Scientist: The site on the HK97 gp10 family phage protein from Sulfobacillus mixes oily side chains with charged ones. How can a small helical binder cover the first kind without stranding the second away from water?

The target sequence is: MAKDDLSFELLAAGLRRDSQDLGRFAEVLATKLEAALPGQVTVTRQGGLFQKVKPVKTVTVQLDPWHYELSVDQGRPTTRRVKRVRGVAIKTEPLSLAAWIEELAKSLYEAAQNEEAARLALERFLIQP

The starting minibinder, 63 residues in two helices, is: MSPRERKIKAINDVIIFLAFYQLKLAEEKALSEAGGRREARRIVEKYNRLMRELGEFADEILS

Predicted complex (target, then binder):
């Protein structure tokens, strides 16, 4: 259909921005993670005293026992997750970007379910007949 | 909306964003291959379905 053809052309035009696309992904991801998980996210930025704009260099999010790390170097991602027990890294698992996104989403889904379960448990305690 | 409910909604917003980006990457890859317009269309449809499922999950958690 004509609408589908326009969508393809807009997407093809977007391909020319792959390196900027990763930078934007990291910026948006960091912002959304900080909103969802305050105190569990660490963001570092590139740049010294002479840089006006300081793009995201790393994003690390703590979803125990996993710490998910995204590093951006000249538009290239390096993604891994580190299993930590009492502050000690016991396993480092390098992942492709696609696999990293999948595993992070699974851990976030589990976190959301744990929040709901905790809400229900507290509700039972307070409203017990 | 309680603080816990806001947290759940914010977490789901991240999940939705991650799903968008992953499907965007898959669509871009398909477009670069022979016959890719049909495959990219199928990826967009899969993306729309995933959007609905995540939206429904968020509504069930927060309802």
């Amino acid at each position: 259909m004509a609408k589908d053809d326009l969508s393809f052309e807009l997407l093809a035009a977007g391909l020319r921005r792959d390196s900027q696309d990763l930078g934007r992904f990291a910026e948006v991801l960091a912002t959304k993670l900080e909103a969802a998980l305050p105190g569990q996210v660490t963001v570092t930025r590139q740049g010294g005293l002479f840089q006006k704009v300081k793009p995201v260099k790393t994003v690390t999010v703590q979803l125990d026992p996993w710490h998910y790390e995204l590093s951006v170097d000249q538009g290239r991602p390096t993604t891994r997750r580190v299993k930590r027990v009492r502050g000690v890294a016991i396993k480092t698992e390098p992942l492709s970007l696609a696999a990293w996104i999948e595993e992070l989403a699974k851990s976030l889904y589990e976190a959301a379910q744990n929040e709901e379960a905790a809400r229900l448990a507290l509700e039972r305690f307070l409203i017990q007949p | 909306m309680s603080p816990r409910e806001r947290k759940i909604k914010a977490i789901n917003d991240v999940i939705i964003f991650l799903a968008f980006y992953q499907l965007k990457l898959a669509e871009e890859k398909a477009l670069s291959e022979a016959g890719g317009r049909r495959e990219a269309r199928r990826i967009v449809e899969k993306y729309n379905r995933l959007m609905r499922e995540l939206g429904e999950f968020a509504d069930e958690i927060l309802s």

Colleague: We can compare each candidate with the best design so far, the reference. All structures and binding effects here come from computed models of the complex, not from measurement.

Scientist: What about Q to G at binder position 22, with K to R at 24?

Colleague: Q22 hydrogen-bonds to the backbone of target A98 and rests against I101; K24 has no steady partner. The pair is predicted to be neutral. G22 only grazes the target, but the binder shifts and its L23 reaches target A98 and I101, perhaps compensating.

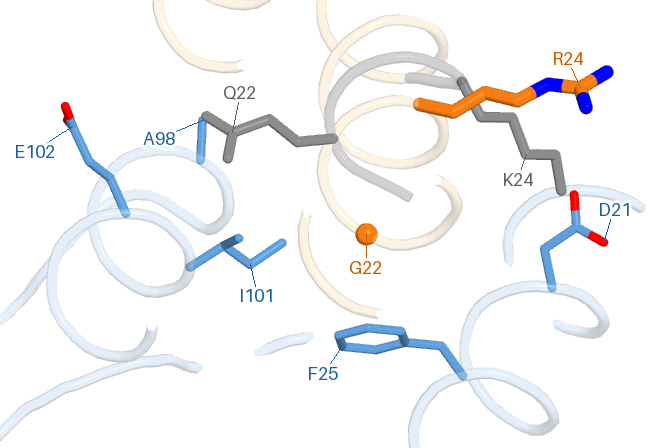
Q to G at 22 and K to R at 24 near target A98 and I101, with old side chains gray, new ones orange and target residues blue. The close-ups each come from a single predicted structure, whose polar contacts are dashed; the description keeps to bonds found in a majority of the models.

Scientist: And R to H at position 4, L to R at 31 and I to F at 61?

Colleague: Only R4 engages the target, touching R119 and forming a salt bridge with E115. Predicted binding is about unchanged. H4 keeps both neighbours and hydrogen-bonds to E115, which may replace the bridge. R31 lands near the like-charged target R16.

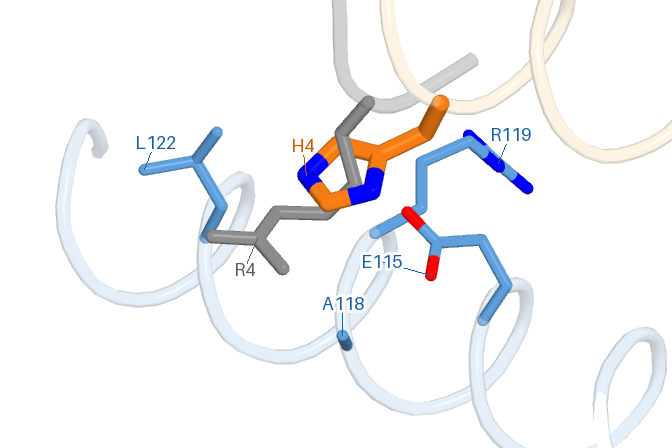
R to H at position 4, with target E115 and R119.

Scientist: K to M at position 7, with F to W at 17?

Colleague: K7 pairs with target E115, while F17 sits against target F25, V28, L29 and K32. This is a far poorer predicted binder, with no reliable placement. The lost charge or tryptophan's bulk could be responsible.

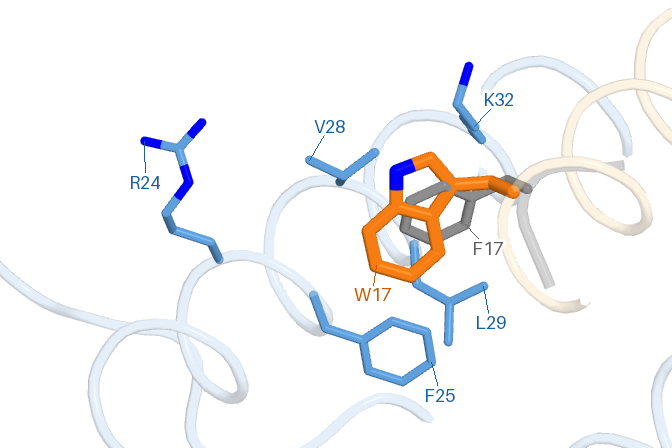
F to W at position 17, overlaid on the reference pose beside target F25, V28, L29 and K32.

Scientist: How about N to L at position 12, E to R at 28 and R to G at 41?

Colleague: N12 brushes target A112, E28 has no steady contact, and R41 bridges to target D5 and touches F8. The combination is predicted to be neutral. None of the new residues holds a contact, and binder R4 loses its salt bridge, so both bridges seem dispensable.

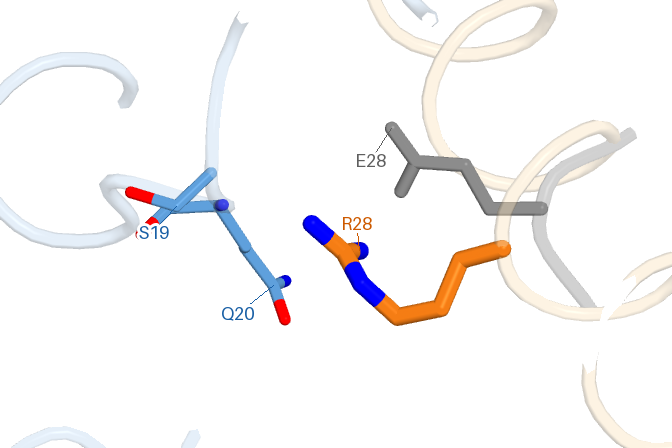
E to R at position 28 near target S19 and Q20, with the reference overlaid on the new pose.

Scientist: R to K at position 4, V to T at 14 and F to K at 17?

Colleague: V14 lies against target K32, L33 and L108, beside F17's patch; R4 pairs with target E115. The mutations are predicted to be strongly deleterious, and the binder's placement becomes uncertain. Polar groups at 14 and 17 would probably shed water without finding good partners.

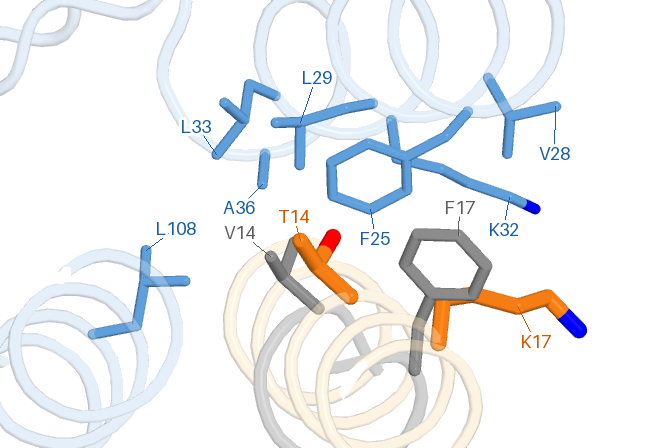
V to T at 14 and F to K at 17, with target F25, L29, L33 and L108.

Scientist: Suppose we take D to L at position 13, F to V at 17 and L to S at 31.

Colleague: D13 forms a salt bridge with target K32, which F17 also touches; L31 has no steady partner. Predicted binding is far poorer, without a dependable pose. Valine may be too short to replace the ring, though the lost bridge could also matter.

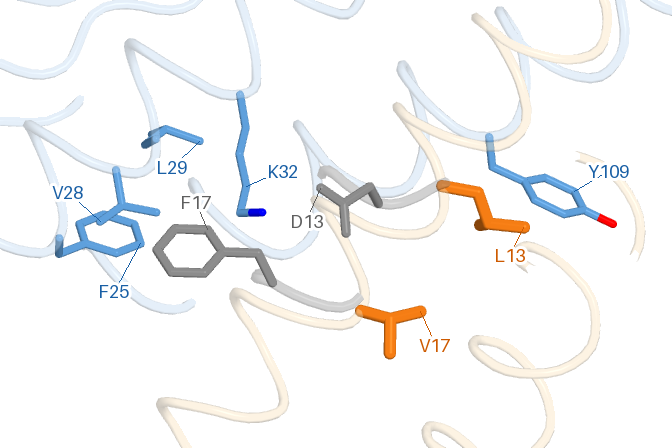
F to V at 17 and D to L at 13, overlaid on the reference pose near target F25 and K32.

Scientist: What of I to V at positions 8 and 11, with L to R at 18?

Colleague: I8 touches target E115 and E116; I11 meets target L37, L108, A111 and A112; L18 nestles among target F25, I101, L104 and A105. This set is predicted to be highly deleterious. No trustworthy pose emerges, plausibly because arginine brings charge into a nonpolar pocket.

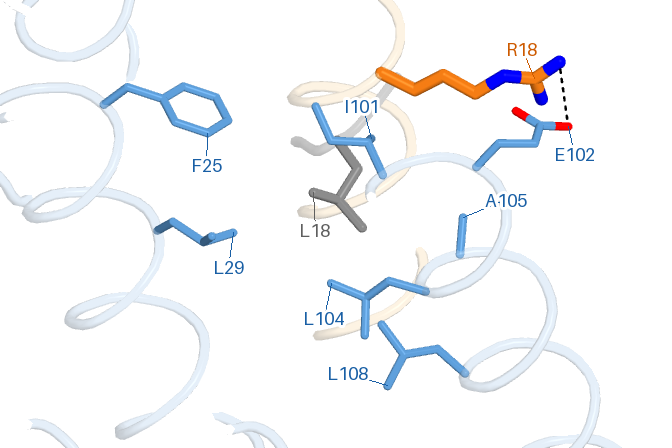
L to R at position 18, with target F25, I101, L104 and A105.

Scientist: And I to V at position 11, L to F at 18 and K to A at 24?

Colleague: I11 and L18 occupy those same nonpolar patches, and K24 is free. The candidate is a much poorer predicted binder. It sits differently, with V11 on target L108 and Y109, F18 on target L97, A98 and I101, and A24 on target L15. The ring may not fit where leucine does.

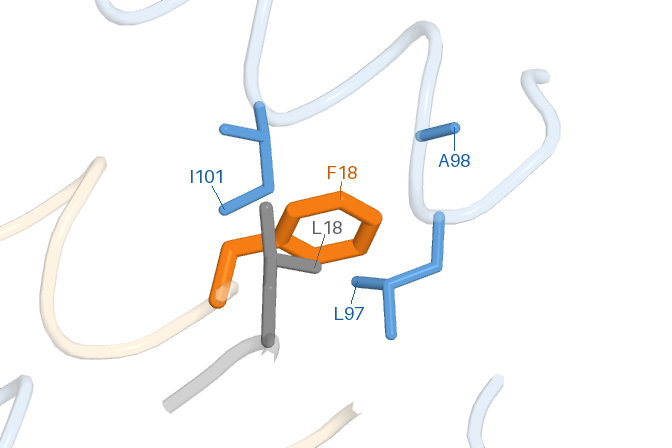
L to F at position 18 near target L97, A98 and I101, with the reference overlaid on the new pose.

Scientist: Y to F at position 21, with R to Y at 41?

Colleague: Y21 leans on target F25 and I101, and R41 on target D5 and F8. The predicted effect is neutral. F21 keeps both partners, suggesting the hydroxyl is unnecessary. Y41 holds no contact, while binder L54 and F57 gain some.

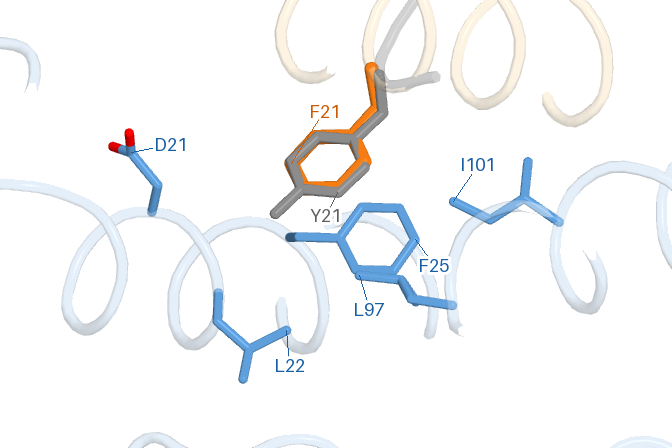
Y to F at position 21, with target F25 and I101.

Scientist: V to W at position 14, L to F at 18 and R to F at 37?

Colleague: V14 and L18 face the target around L33 and I101; R37 just skims target F8. These mutations are predicted to be strongly deleterious. The model finds no convincing arrangement, probably because two large rings crowd the interface.

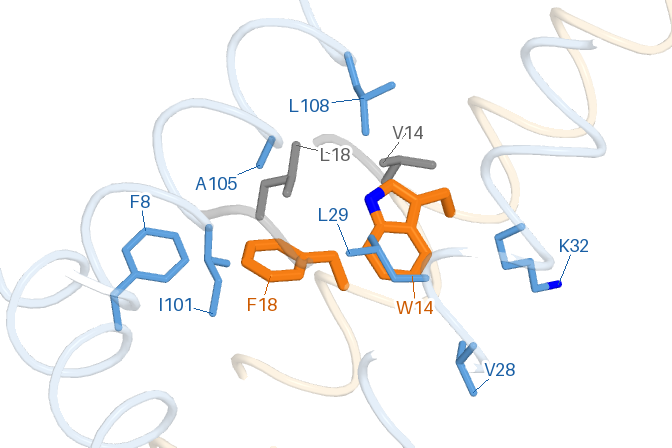
V to W at 14 and L to F at 18, with target L29, K32, I101 and L108.

Scientist: What happens with V to Q at position 14 and F to M at 17?

Colleague: Both old residues cover the target helix carrying K32. Predicted binding falls steeply, and the pose is unresolved. Glutamine puts an amide against leucines and methionine lacks the flat ring; either could contribute.

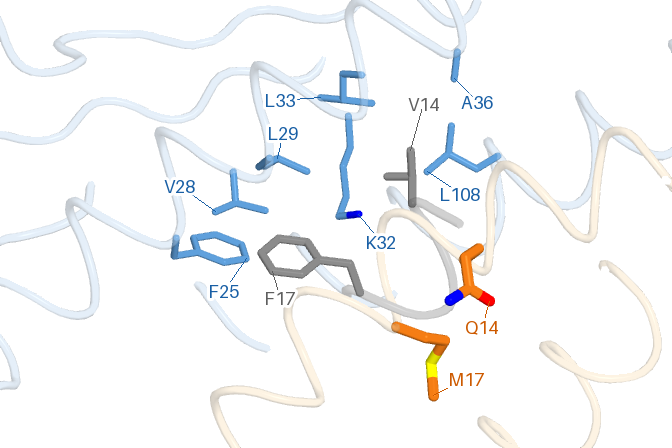
V to Q at 14 and F to M at 17, overlaid on the reference pose near target L29, K32 and L33.

Scientist: I to K at position 11, L to K at 18 and L to V at 31?

Colleague: I11 and L18 rest on target residues including L108 and L104, respectively; L31 is free. This is a far poorer predicted binder that cannot be placed reliably. Burying two lysines is the likely cost.

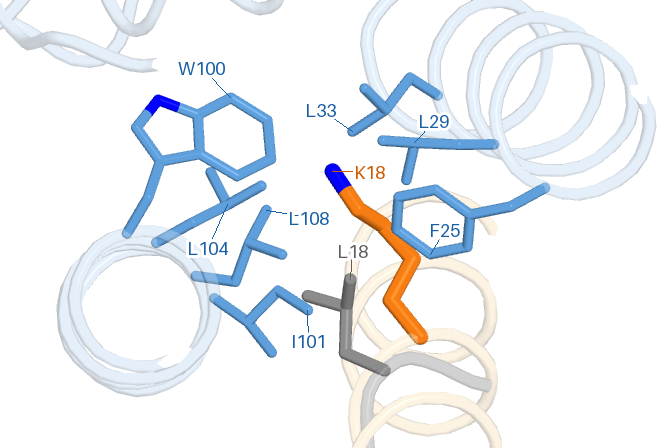
L to K at position 18, overlaid on the reference pose among target F25, I101 and L104.

Scientist: V to Y at position 14, F to R at 17 and L to Y at 18?

Colleague: Together the old residues span target F25, L29, L33, I101 and L108. The change is predicted to be severely deleterious, leaving no credible pose. Added bulk and polarity probably both clash with this surface.

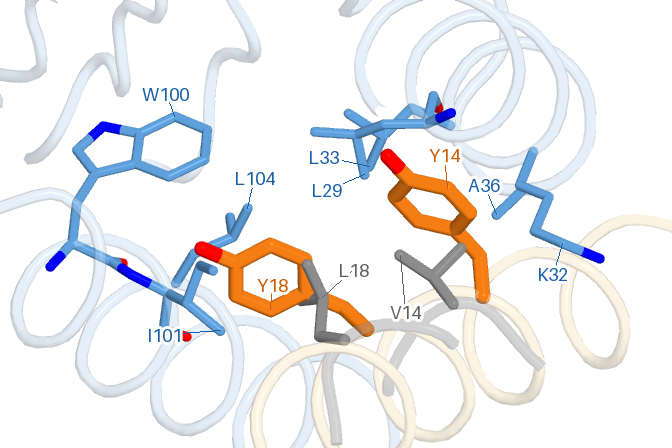
L to Y at 18 and V to Y at 14, overlaid on the reference pose near target L29, L33 and I101.

Scientist: How about F to Y at position 17, Q to L at 22 and R to A at 41?

Colleague: F17 covers target F25, V28, L29 and K32, Q22 bonds to target A98, and R41 pairs with target D5. The set is predicted to be beneficial, so all three mutations enter the reference. Y17 keeps the ring's contacts, L22 lies against target A98 and I101, and A41 is free. The pose shifts, bringing binder L18 onto target L29. Better nonpolar packing may explain the gain, but no single mutation can be credited.

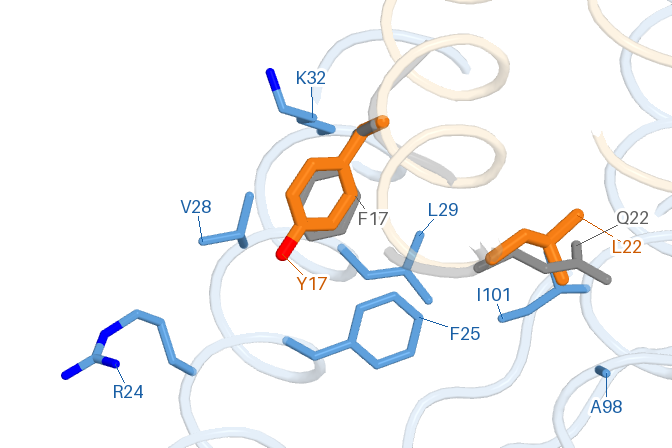
F to Y at 17 and Q to L at 22, with target F25, K32, A98 and I101.

Scientist: From there, K to L at position 7, A to L at 10 and Y to M at 17?

Colleague: K7 bridges to target E115, A10 touches target A36, and Y17 covers its patch. The result is a poorer predicted binder. L10 adds target A35, but L7 cannot form the bridge and M17 misses target K32. Those losses may outweigh the additions, which include backbone hydrogen bonds to target Y109.

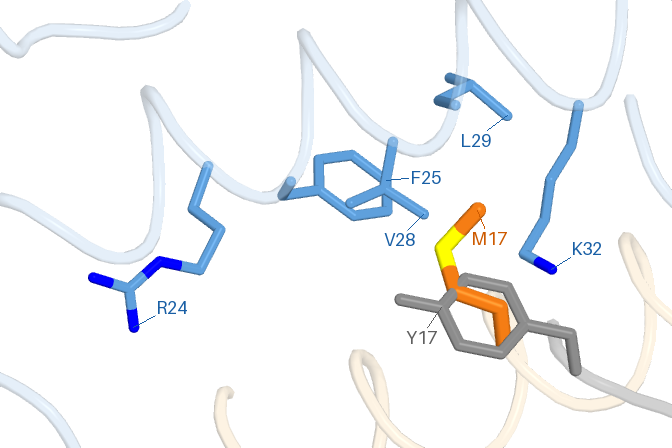
Y to M at position 17, with target F25, V28, L29 and K32.

Scientist: E to R at position 5, I to V at 11 and L to V at 50?

Colleague: E5 touches target R119, I11 the patch around target L108, and L50 target A105. This is predicted to be neutral, so the reference stands. R5 and V50 lose contact, while V11 retains target L108 and A112, which apparently suffices.

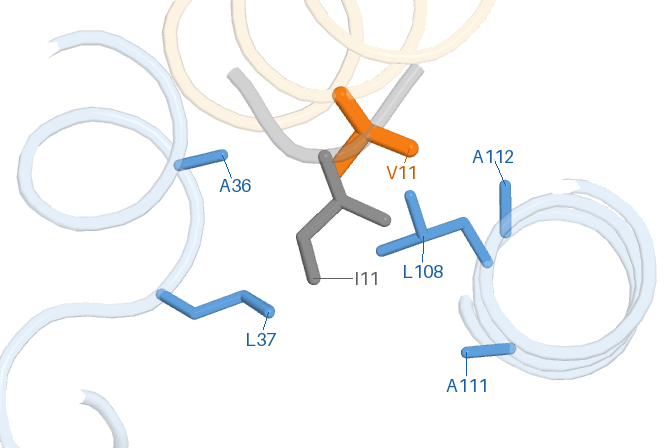
I to V at position 11, with target L37, L108 and A112.

Scientist: A to T at position 10, L to F at 50 and F to Y at 57?

Colleague: A10 meets target A36, L50 target A105, and F57 target Y109, A112, Q113 and E116. Predicted binding is far poorer, with no secure placement. Every side chain grows, so crowding is possible, but the contacts do not identify a cause.

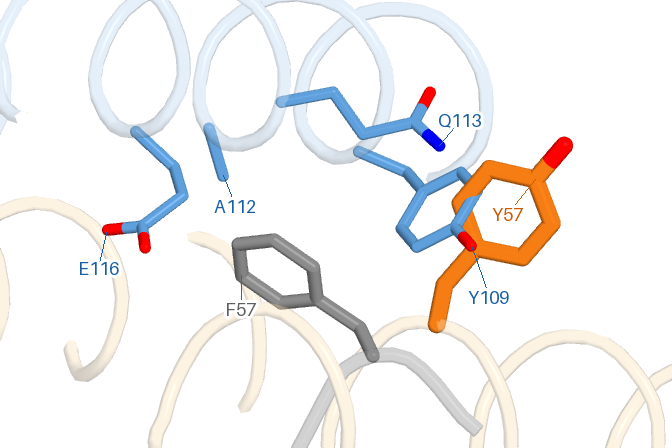
F to Y at position 57, overlaid on the reference pose near target Y109, A112, Q113 and E116.

Scientist: And L to Q at position 22, with A to F at 26?

Colleague: L22 rests on target A98 and I101; A26 has no steady partner. This is a better predicted binder and becomes the reference. F26 lies along the target's tail, L126 through P129, and Q22 hydrogen-bonds to the backbones of target A98 and L126. The pose shifts, with binder N12 bonding to target E115 as binder R4 loses its bridge. Ring and amide may secure the tail together, though their effects are not separated.

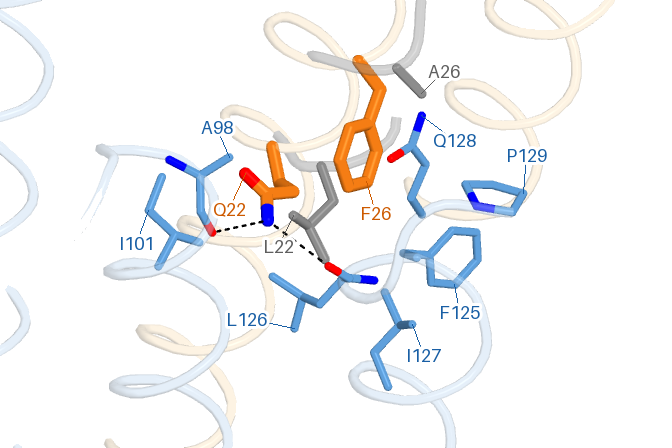
L to Q at 22 and A to F at 26, with target A98, I101 and L126 through P129.

Scientist: Which design comes out best overall?

Colleague: That one, a far better predicted binder than the start. It carries F to Y at 17, A to F at 26 and R to A at 41, with position 22 back to glutamine.

Its sequence is: MSPRERKIKAINDVIIYLAFYQLKLFEEKALSEAGGRREAARIVEKYNRLMRELGEFADEILS

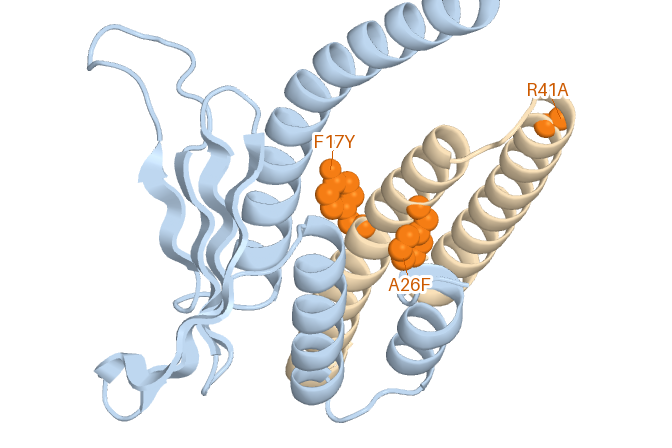
The whole final complex, with the target pale blue, the binder pale orange and side chains that differ from the start as orange spheres.

Scientist: So what does this target want from a binder?

Colleague: The predictions favor a nonpolar stripe on the binder's first helix: isoleucine or valine at 11, compact valine at 14, phenylalanine or tyrosine at 17 and 21, and leucine at 18. These cover target F25, L29, L33, I101 and L108. They also favor an aromatic ring at 26 together with glutamine at 22 to engage the target's tail. In the best model, binder L54 and F57 add packing around target F125 and L120, while binder D13 and E53 pair with target K32 and R124.

Binder positions 4, 24, 28, 31 and 41 appear tolerant. The predictions argue against charge, polarity or large rings at 14 and 18, and against giving up the six-membered ring at 17, with the caveat that those mutations always come in combinations.